# Reading a minibinder's interface with a Mycena TFIIS N-terminal domain-containing protein

The surface covered by the binder lay near the beginning of the target chain, where an extended tail led into short helices bearing a mixture of nonpolar, aromatic and charged side chains. The target was a TFIIS N-terminal domain-containing protein from Mycena, possibly a single domain of it, and the binder was a 64-residue minibinder.

Target sequence: MPINLQDMNVDVMLDILHFTDVHTAVCMTRVNRHFRAIALTKNLWIAFAQDFMSQPIPSVPTLDSELLPQYSTGDLIDFVKVRVDFIKVRGWRHKLQKTFLSNTKALPKEEEMPLMSDLFTTVEGYQNMTVEHLRFTKIGKVMRHICVLDPAHVPRDDEFKFRDRAKALLDKWHGLRNANAPNVNASANNGE

Starting binder: MFARRSRFPPSYRKFLRPVAYFIKPMAEEAVENGSPFKLTPEEFQKIKEATKKNPKLKDFRRLF

Every structure and effect described here came from a model's assessment of the interface, not from measurement. Each mutant was built on the best design so far, called the incumbent, and compared with it. Residues belong to the binder unless identified as the target's.

## F8T/Y12R

Carrying F8T/Y12R, the binder was predicted to bind worse than the starting design. The changes removed aromatic rings from a loop and from helix 2. Neither design could be placed reliably on the target, so contacts offered no explanation.

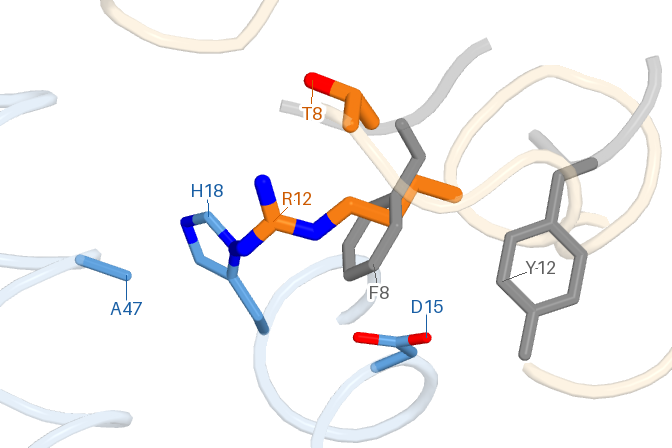
F8T/Y12R with target D15, H18 and A47, the old binder overlaid on the new pose; old side chains are gray, new ones orange and target residues blue. Throughout, dashed lines are the polar contacts of just the one model drawn; a bond that most other predictions lack is treated as absent in the text.

## R13G/K24E

Relative to the incumbent, R13G/K24E weakened the modelled interaction. Helix 2 lost two positive charges and gained a negative one, along with a glycine, which generally destabilizes helices. The binder's position remained too uncertain to identify a cause.

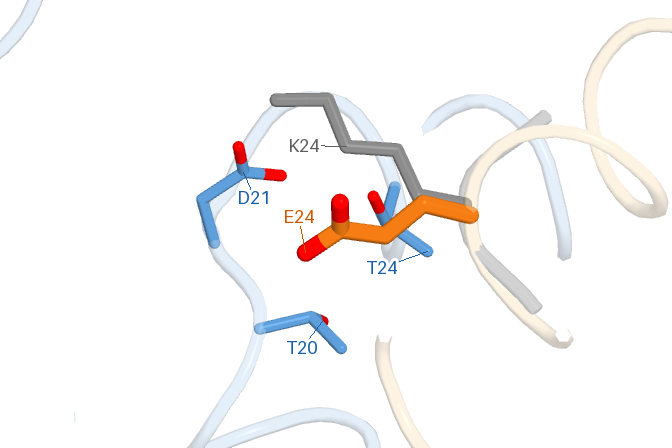
K24E with target T20, D21 and T24.

## F2L/L16S/R17I

Per the model, F2L/L16S/R17I probably lowered affinity. Helix 1 lost a ring, while helix 2 exchanged a nonpolar residue for a polar one and a charged residue for a nonpolar one. Again there was no dependable pose to interpret, and the starting design stayed.

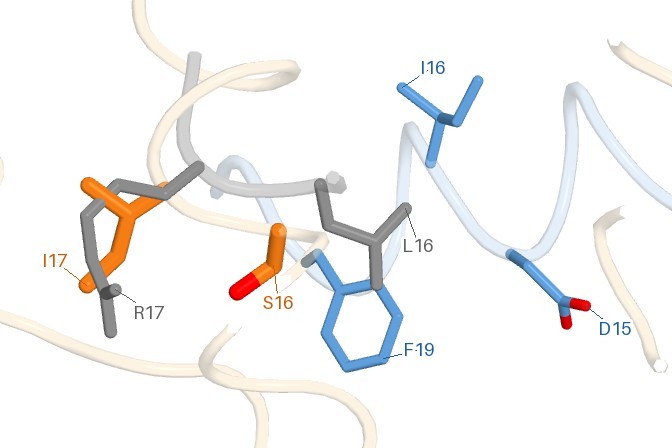
L16S/R17I with target D15, I16 and F19.

## I23V/F37M

I23V/F37M was expected to strengthen the complex greatly, and it became the incumbent. A credible pose now emerged. V23, in helix 2, rested against the target's I16. M37, in a loop, formed a backbone-to-backbone hydrogen bond with the target's L5 and nestled among the target's L5, M28 and F35.

Flexible methionine may have fitted this nonpolar cluster better than a rigid ring, and valine may have relieved crowding. Because the changes arrived together, neither could be credited alone.

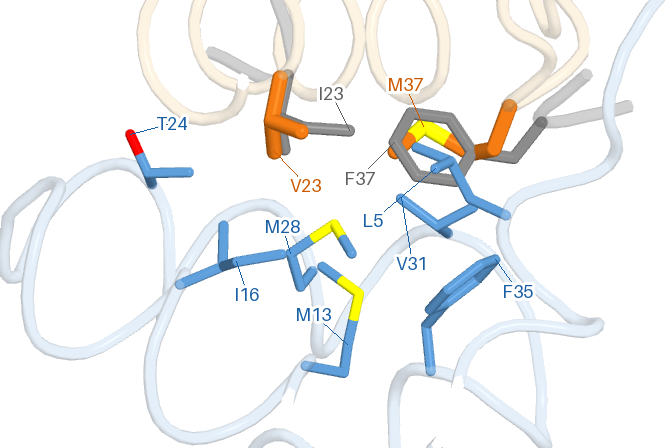
I23V/F37M with target L5, M13, I16, T24, M28, V31 and F35.

## F8L/L16M/V23L

Predicted affinity after F8L/L16M/V23L stood below the incumbent's. F8 had touched the target's D15, H18 and F19, and L16 the target's D15, I16 and F19; both replacements kept only F19. L23 met the target's T24 instead of I16, and Y12 lost its hydrogen bond to the target's D15. New contacts at R4 and M37 apparently did not compensate for the thinner coverage of this target helix.

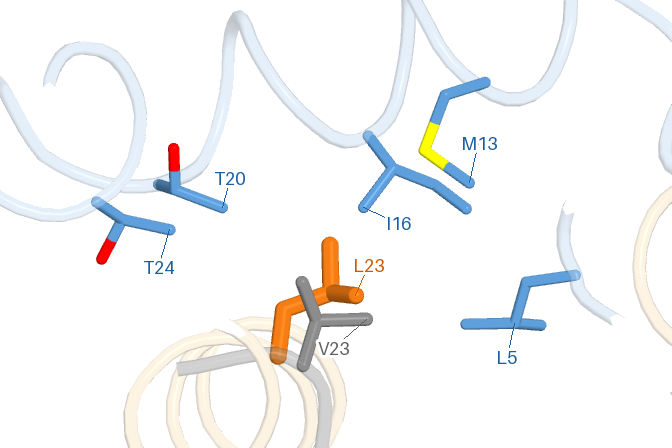
V23L with target L5, M13, I16, T20 and T24.

## A20I/L39V

A20I/L39V yielded a far looser binder in the prediction, with no trustworthy pose. A20, in helix 2, had lain against the target's F19. L39, in a loop, had hydrogen-bonded to the backbone of the target's I3 and contacted the target's L5. Both new side chains branch close to the backbone: isoleucine may have crowded the helix contact, or valine may have been too short for the tail.

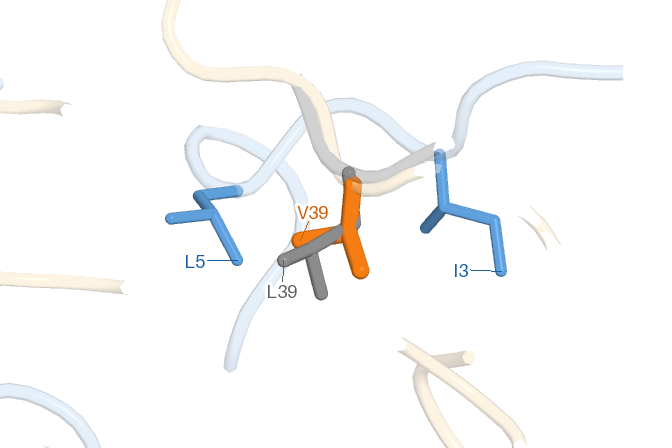
L39V with target I3 and L5.

## M1F/A27W

With M1F/A27W, the binder was predicted to bind much worse than the incumbent. M1 had only grazed the target's Q55, and F1 found no stable partner. In helix 2, A27 had touched the target's M28, whereas W27 reached the target's L5, M13, I16, L17, T24, M28 and F35.

More contacts need not mean a better fit. V23 left the target's I16 for L5, and E28 lost its hydrogen bond to the target's H23, suggesting that the large ring displaced the helix.

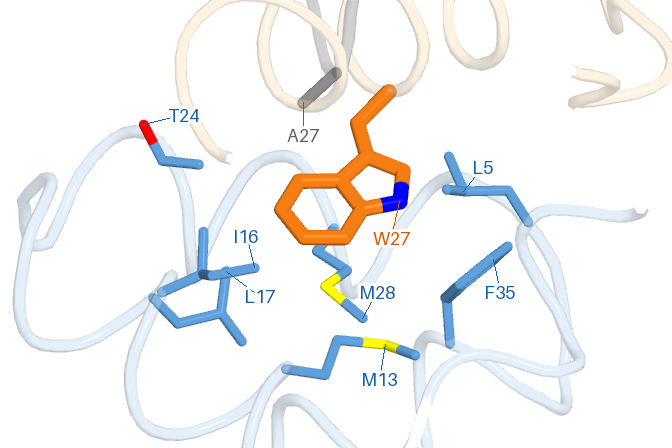
A27W with target L5, M13, I16, L17, T24, M28 and F35.

## K24R/A30F

K24R/A30F, both in helix 2, made the computed interaction much weaker. Arginine preserved the salt bridge to the target's D21 but lost lysine's packing against the target's T20. F30 touched the target's V31, just as alanine had. The ring may have added bulk where there was little room, though these modest contact differences did not explain so large a drop.

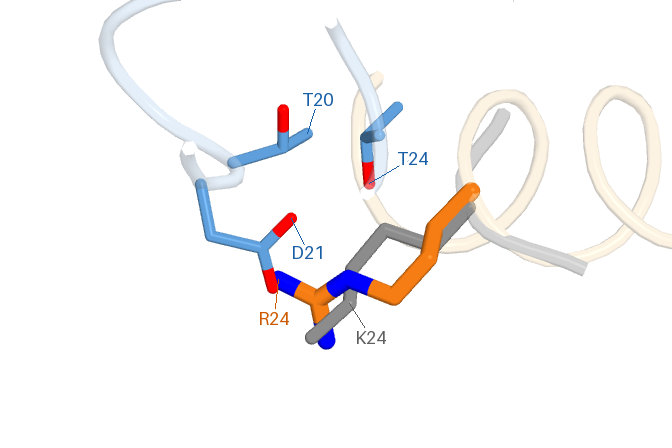
K24R with target T20, D21 and T24.

## F8L/K56P

According to the model, F8L/K56P probably reduced affinity. Loop position 56 made no lasting target contact as either residue. L8 gave up phenylalanine's contacts with the target's D15, H18 and F19, while R13 lost the target's F19 and K24 the target's T20. A broad ring plausibly covered this patch better than leucine, although proline could also have altered the binder's fold.

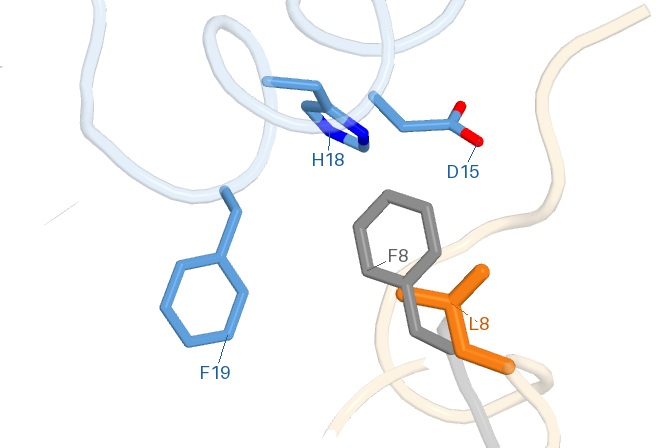
F8L with target D15, H18 and F19.

## A27L/M37V

A27L/M37V was expected to weaken the complex severely. The pose shifted. L27 still touched the target's M28, but V37 no longer did, although it retained the backbone bond to the target's L5 and packing with the target's L5 and F35. M26 lost the target's L5 and E28 its packing on the target's H23, while new contacts formed elsewhere. Enlarging position 27 while shortening position 37 may have spoiled their shared fit around the target's M28.

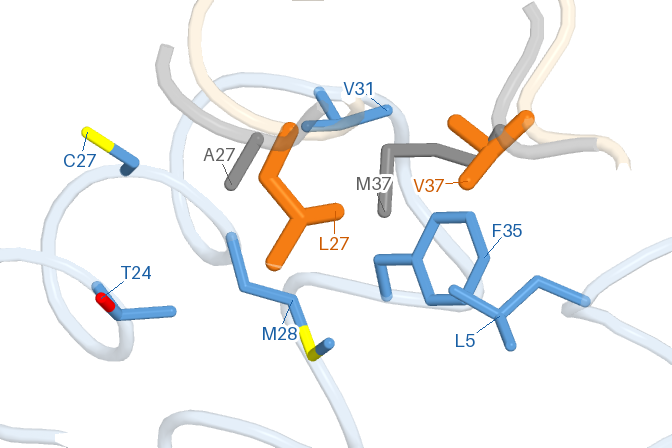
A27L/M37V with target L5, T24, C27, M28, V31 and F35.

## K24T/L39M

Modelled affinity after K24T/L39M fell below the incumbent's. Threonine formed a hydrogen bond to the target's T24 but gave up the D21 salt bridge and T20 packing that lysine had made with the target. M39 kept the backbone bond to the target's I3 but lost contact with the target's L5. Either loss could have mattered, and a preserved backbone bond evidently did not guarantee side-chain fit.

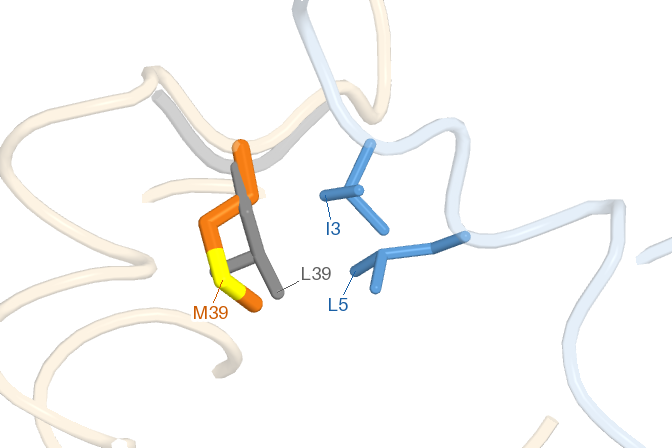
L39M with target I3 and L5.

## F8K/R17W/F64Y

F8K/R17W/F64Y gave a binder predicted to hold the target more loosely. K8 kept none of phenylalanine's contacts, and W17 touched the target's F19 as arginine had. At the C-terminus, F64 had lain against the target's I3, D7 and M8, but Y64 only brushed I3. Burying a hydroxyl without a partner is costly, which may explain that retreat, but the loss at position 8 was an equally plausible cause of the outcome.

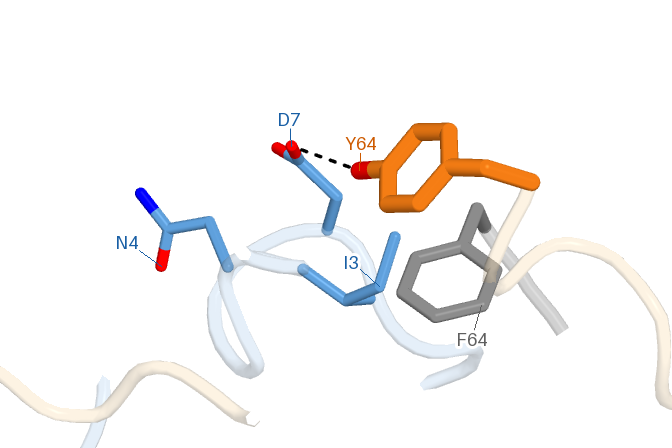
F64Y with target I3, N4 and D7, the old binder overlaid on the new pose.

## F2K/K38I

Carrying F2K/K38I, the binder was predicted to bind better, and it replaced the incumbent. F2, in helix 1, had scarcely reached the target's D51, and K2 made no persistent contact. In the loop, I38 kept lysine's contacts with the target's P2 and N4 but not I3, and M26 lost the target's L5.

The contacts did not explain the gain. Lysine may have suited an exposed site, and isoleucine may have favored an extended backbone between the hydrogen bonds at positions 37 and 39.

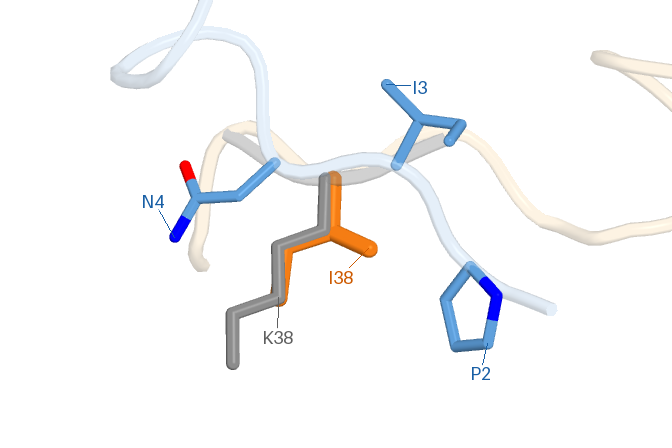
K38I with target P2, I3 and N4.

## K2Y/Y12L

Relative to the new incumbent, K2Y/Y12L made the predicted interaction weaker. Y2 only skimmed the target's N43, I46 and P69. L12, lacking tyrosine's hydroxyl and ring, lost both the hydrogen bond and the packing with the target's D15. The pose moved: S6 bonded to that aspartate instead, and F8 left the target's F19 and gained V12. Tyrosine at position 12 may therefore have helped hold this end in register.

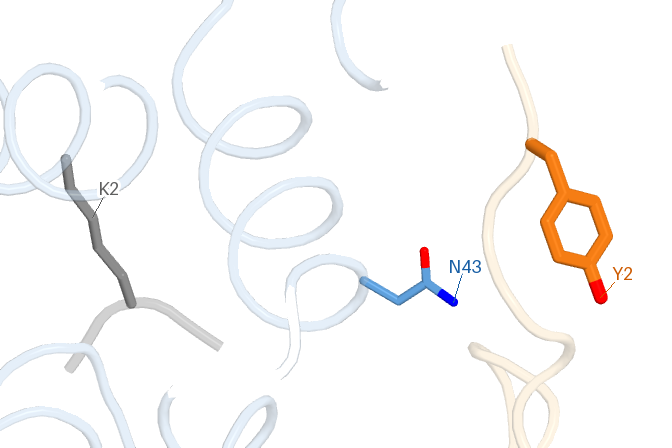
K2Y with target N43, the old binder overlaid on the new pose.

## P41R/L63Y

Per the model, P41R/L63Y probably decreased affinity. P41, in helix 3, had sat against the target's M1 and P2, which arginine hardly touched. Near the C-terminus, Y63 packed against the target's V12, where leucine had made only glancing contact, but F15 lost that same valine and F8 lost the target's F19. Tyrosine may have displaced a neighbor, while compact proline may have suited the target's tail better than a long, charged side chain.

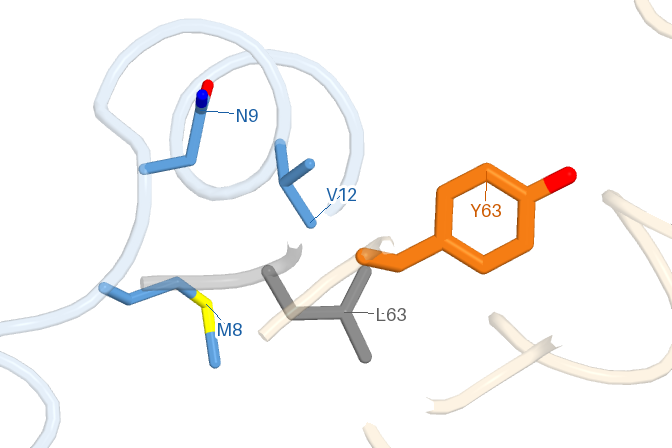
L63Y with target M8, N9 and V12.

## R4Y/P18V/P55E

R4Y/P18V/P55E was expected to strengthen the complex and was carried forward. R4, in helix 1, had no regular partner, whereas Y4 donated a hydrogen bond to the target's D15 and lay against the target's H18. M1 also settled onto the target's H18, A47 and F48, although R17 lost the target's F19 and V23 the target's I16.

Tyrosine offered the most visible explanation. Positions 18 and 55 had no sustained target contact before or after, but removing prolines, especially from helix 2, could have helped indirectly.

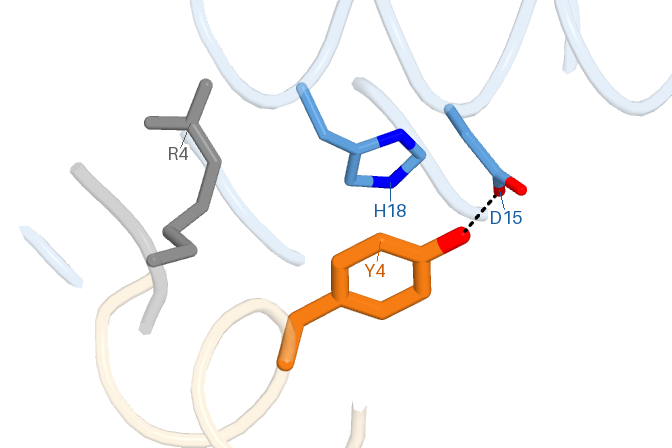
R4Y with target D15 and H18, the old binder overlaid on the new pose.

## M1S/V19M/F44L

Predicted affinity after M1S/V19M/F44L stood roughly level with the incumbent's, so the incumbent stayed. S1 kept the target's A47 and hydrogen-bonded to the target's Q50, giving up methionine's contacts with the target's H18, F48 and D51. M19, in helix 2, added the target's M8 to I16, and L44, in helix 3, added the target's P2 to I3. Elsewhere, some packing was gained, but R5 and L63 lost hydrogen bonds to the target's backbone. Gains and losses may have cancelled.

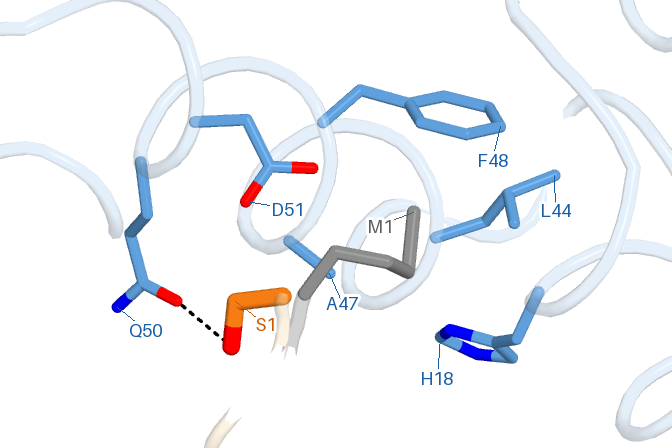
M1S with target H18, L44, A47, F48, Q50 and D51.

## L16M/R17Y/L39R

L16M/R17Y/L39R yielded a much looser binder in the model. M16 retained leucine's partners, the target's D15, I16 and F19, and Y17 made fuller contact with that phenylalanine than arginine had. R39 preserved the backbone bond but lost packing with the target's I3 and L5, and M1 lost the target's H18, A47 and F48. Placing a charge beside the nonpolar tail was a plausible cause, though it was not tested alone.

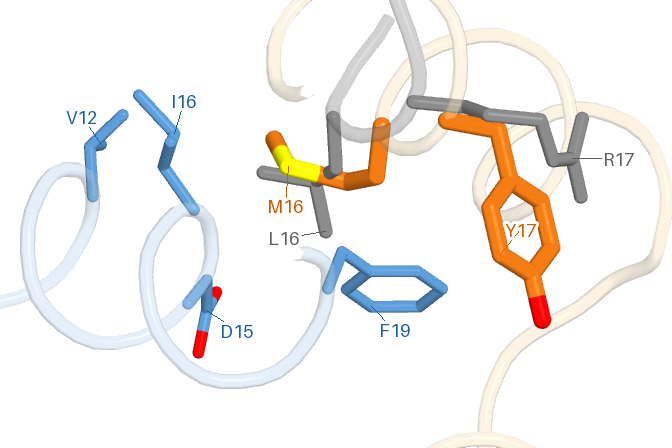
L16M/R17Y with target V12, D15, I16 and F19.

## What the predictions favor

The best design carried F2K/R4Y/P18V/I23V/F37M/K38I/P55E. It had a confidently modelled interface and was predicted to bind far better than the start.

Final binder: MKAYRSRFPPSYRKFLRVVAYFVKPMAEEAVENGSPMILTPEEFQKIKEATKKNEKLKDFRRLF

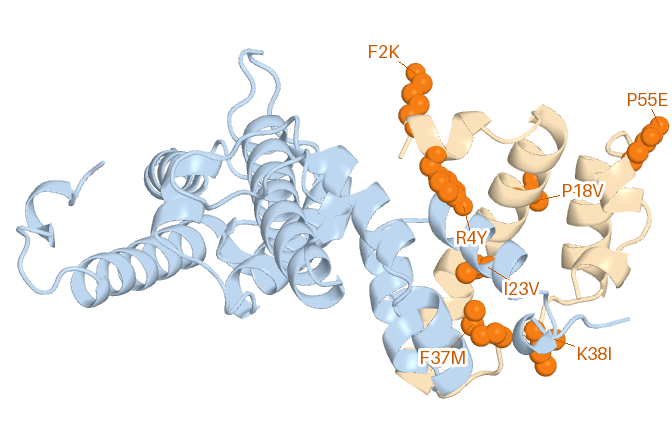
The whole final complex, with the target pale blue, the binder pale orange and side chains differing from the start as orange spheres.

Since changes always came in groups, preferences at single positions remained inferences. Along the target's tail, the predictions favored backbone pairing and nonpolar packing together. M37 and L39 bonded to the target's L5 and I3, with methionine reaching the target's M28 and F35 and leucine covering the tail. I38, P41 and F64 added further packing.

Along helix 2, they favored modest side chains: A20, V23, A27 and A30 faced the target's F19, M13, M28 and V31, respectively. L16 covered the target's I16 and F19, K24 lay against the target's T20 and T24, and E28 hydrogen-bonded to the target's H23. Around the target's D15, H18 and F19, aromatics were preferred, with F8 supplying a broad face and Y4 and Y12 supplying hydroxyls for the aspartate. Positions 1, 19 and 44 tolerated change, at least in combination.

The predictions argued against added bulk at positions 20, 23, 27 and 30, removing the rings at 8 and 12, shortening M37, or replacing K24 or L39, even when the backbone bonds survived or new contacts appeared.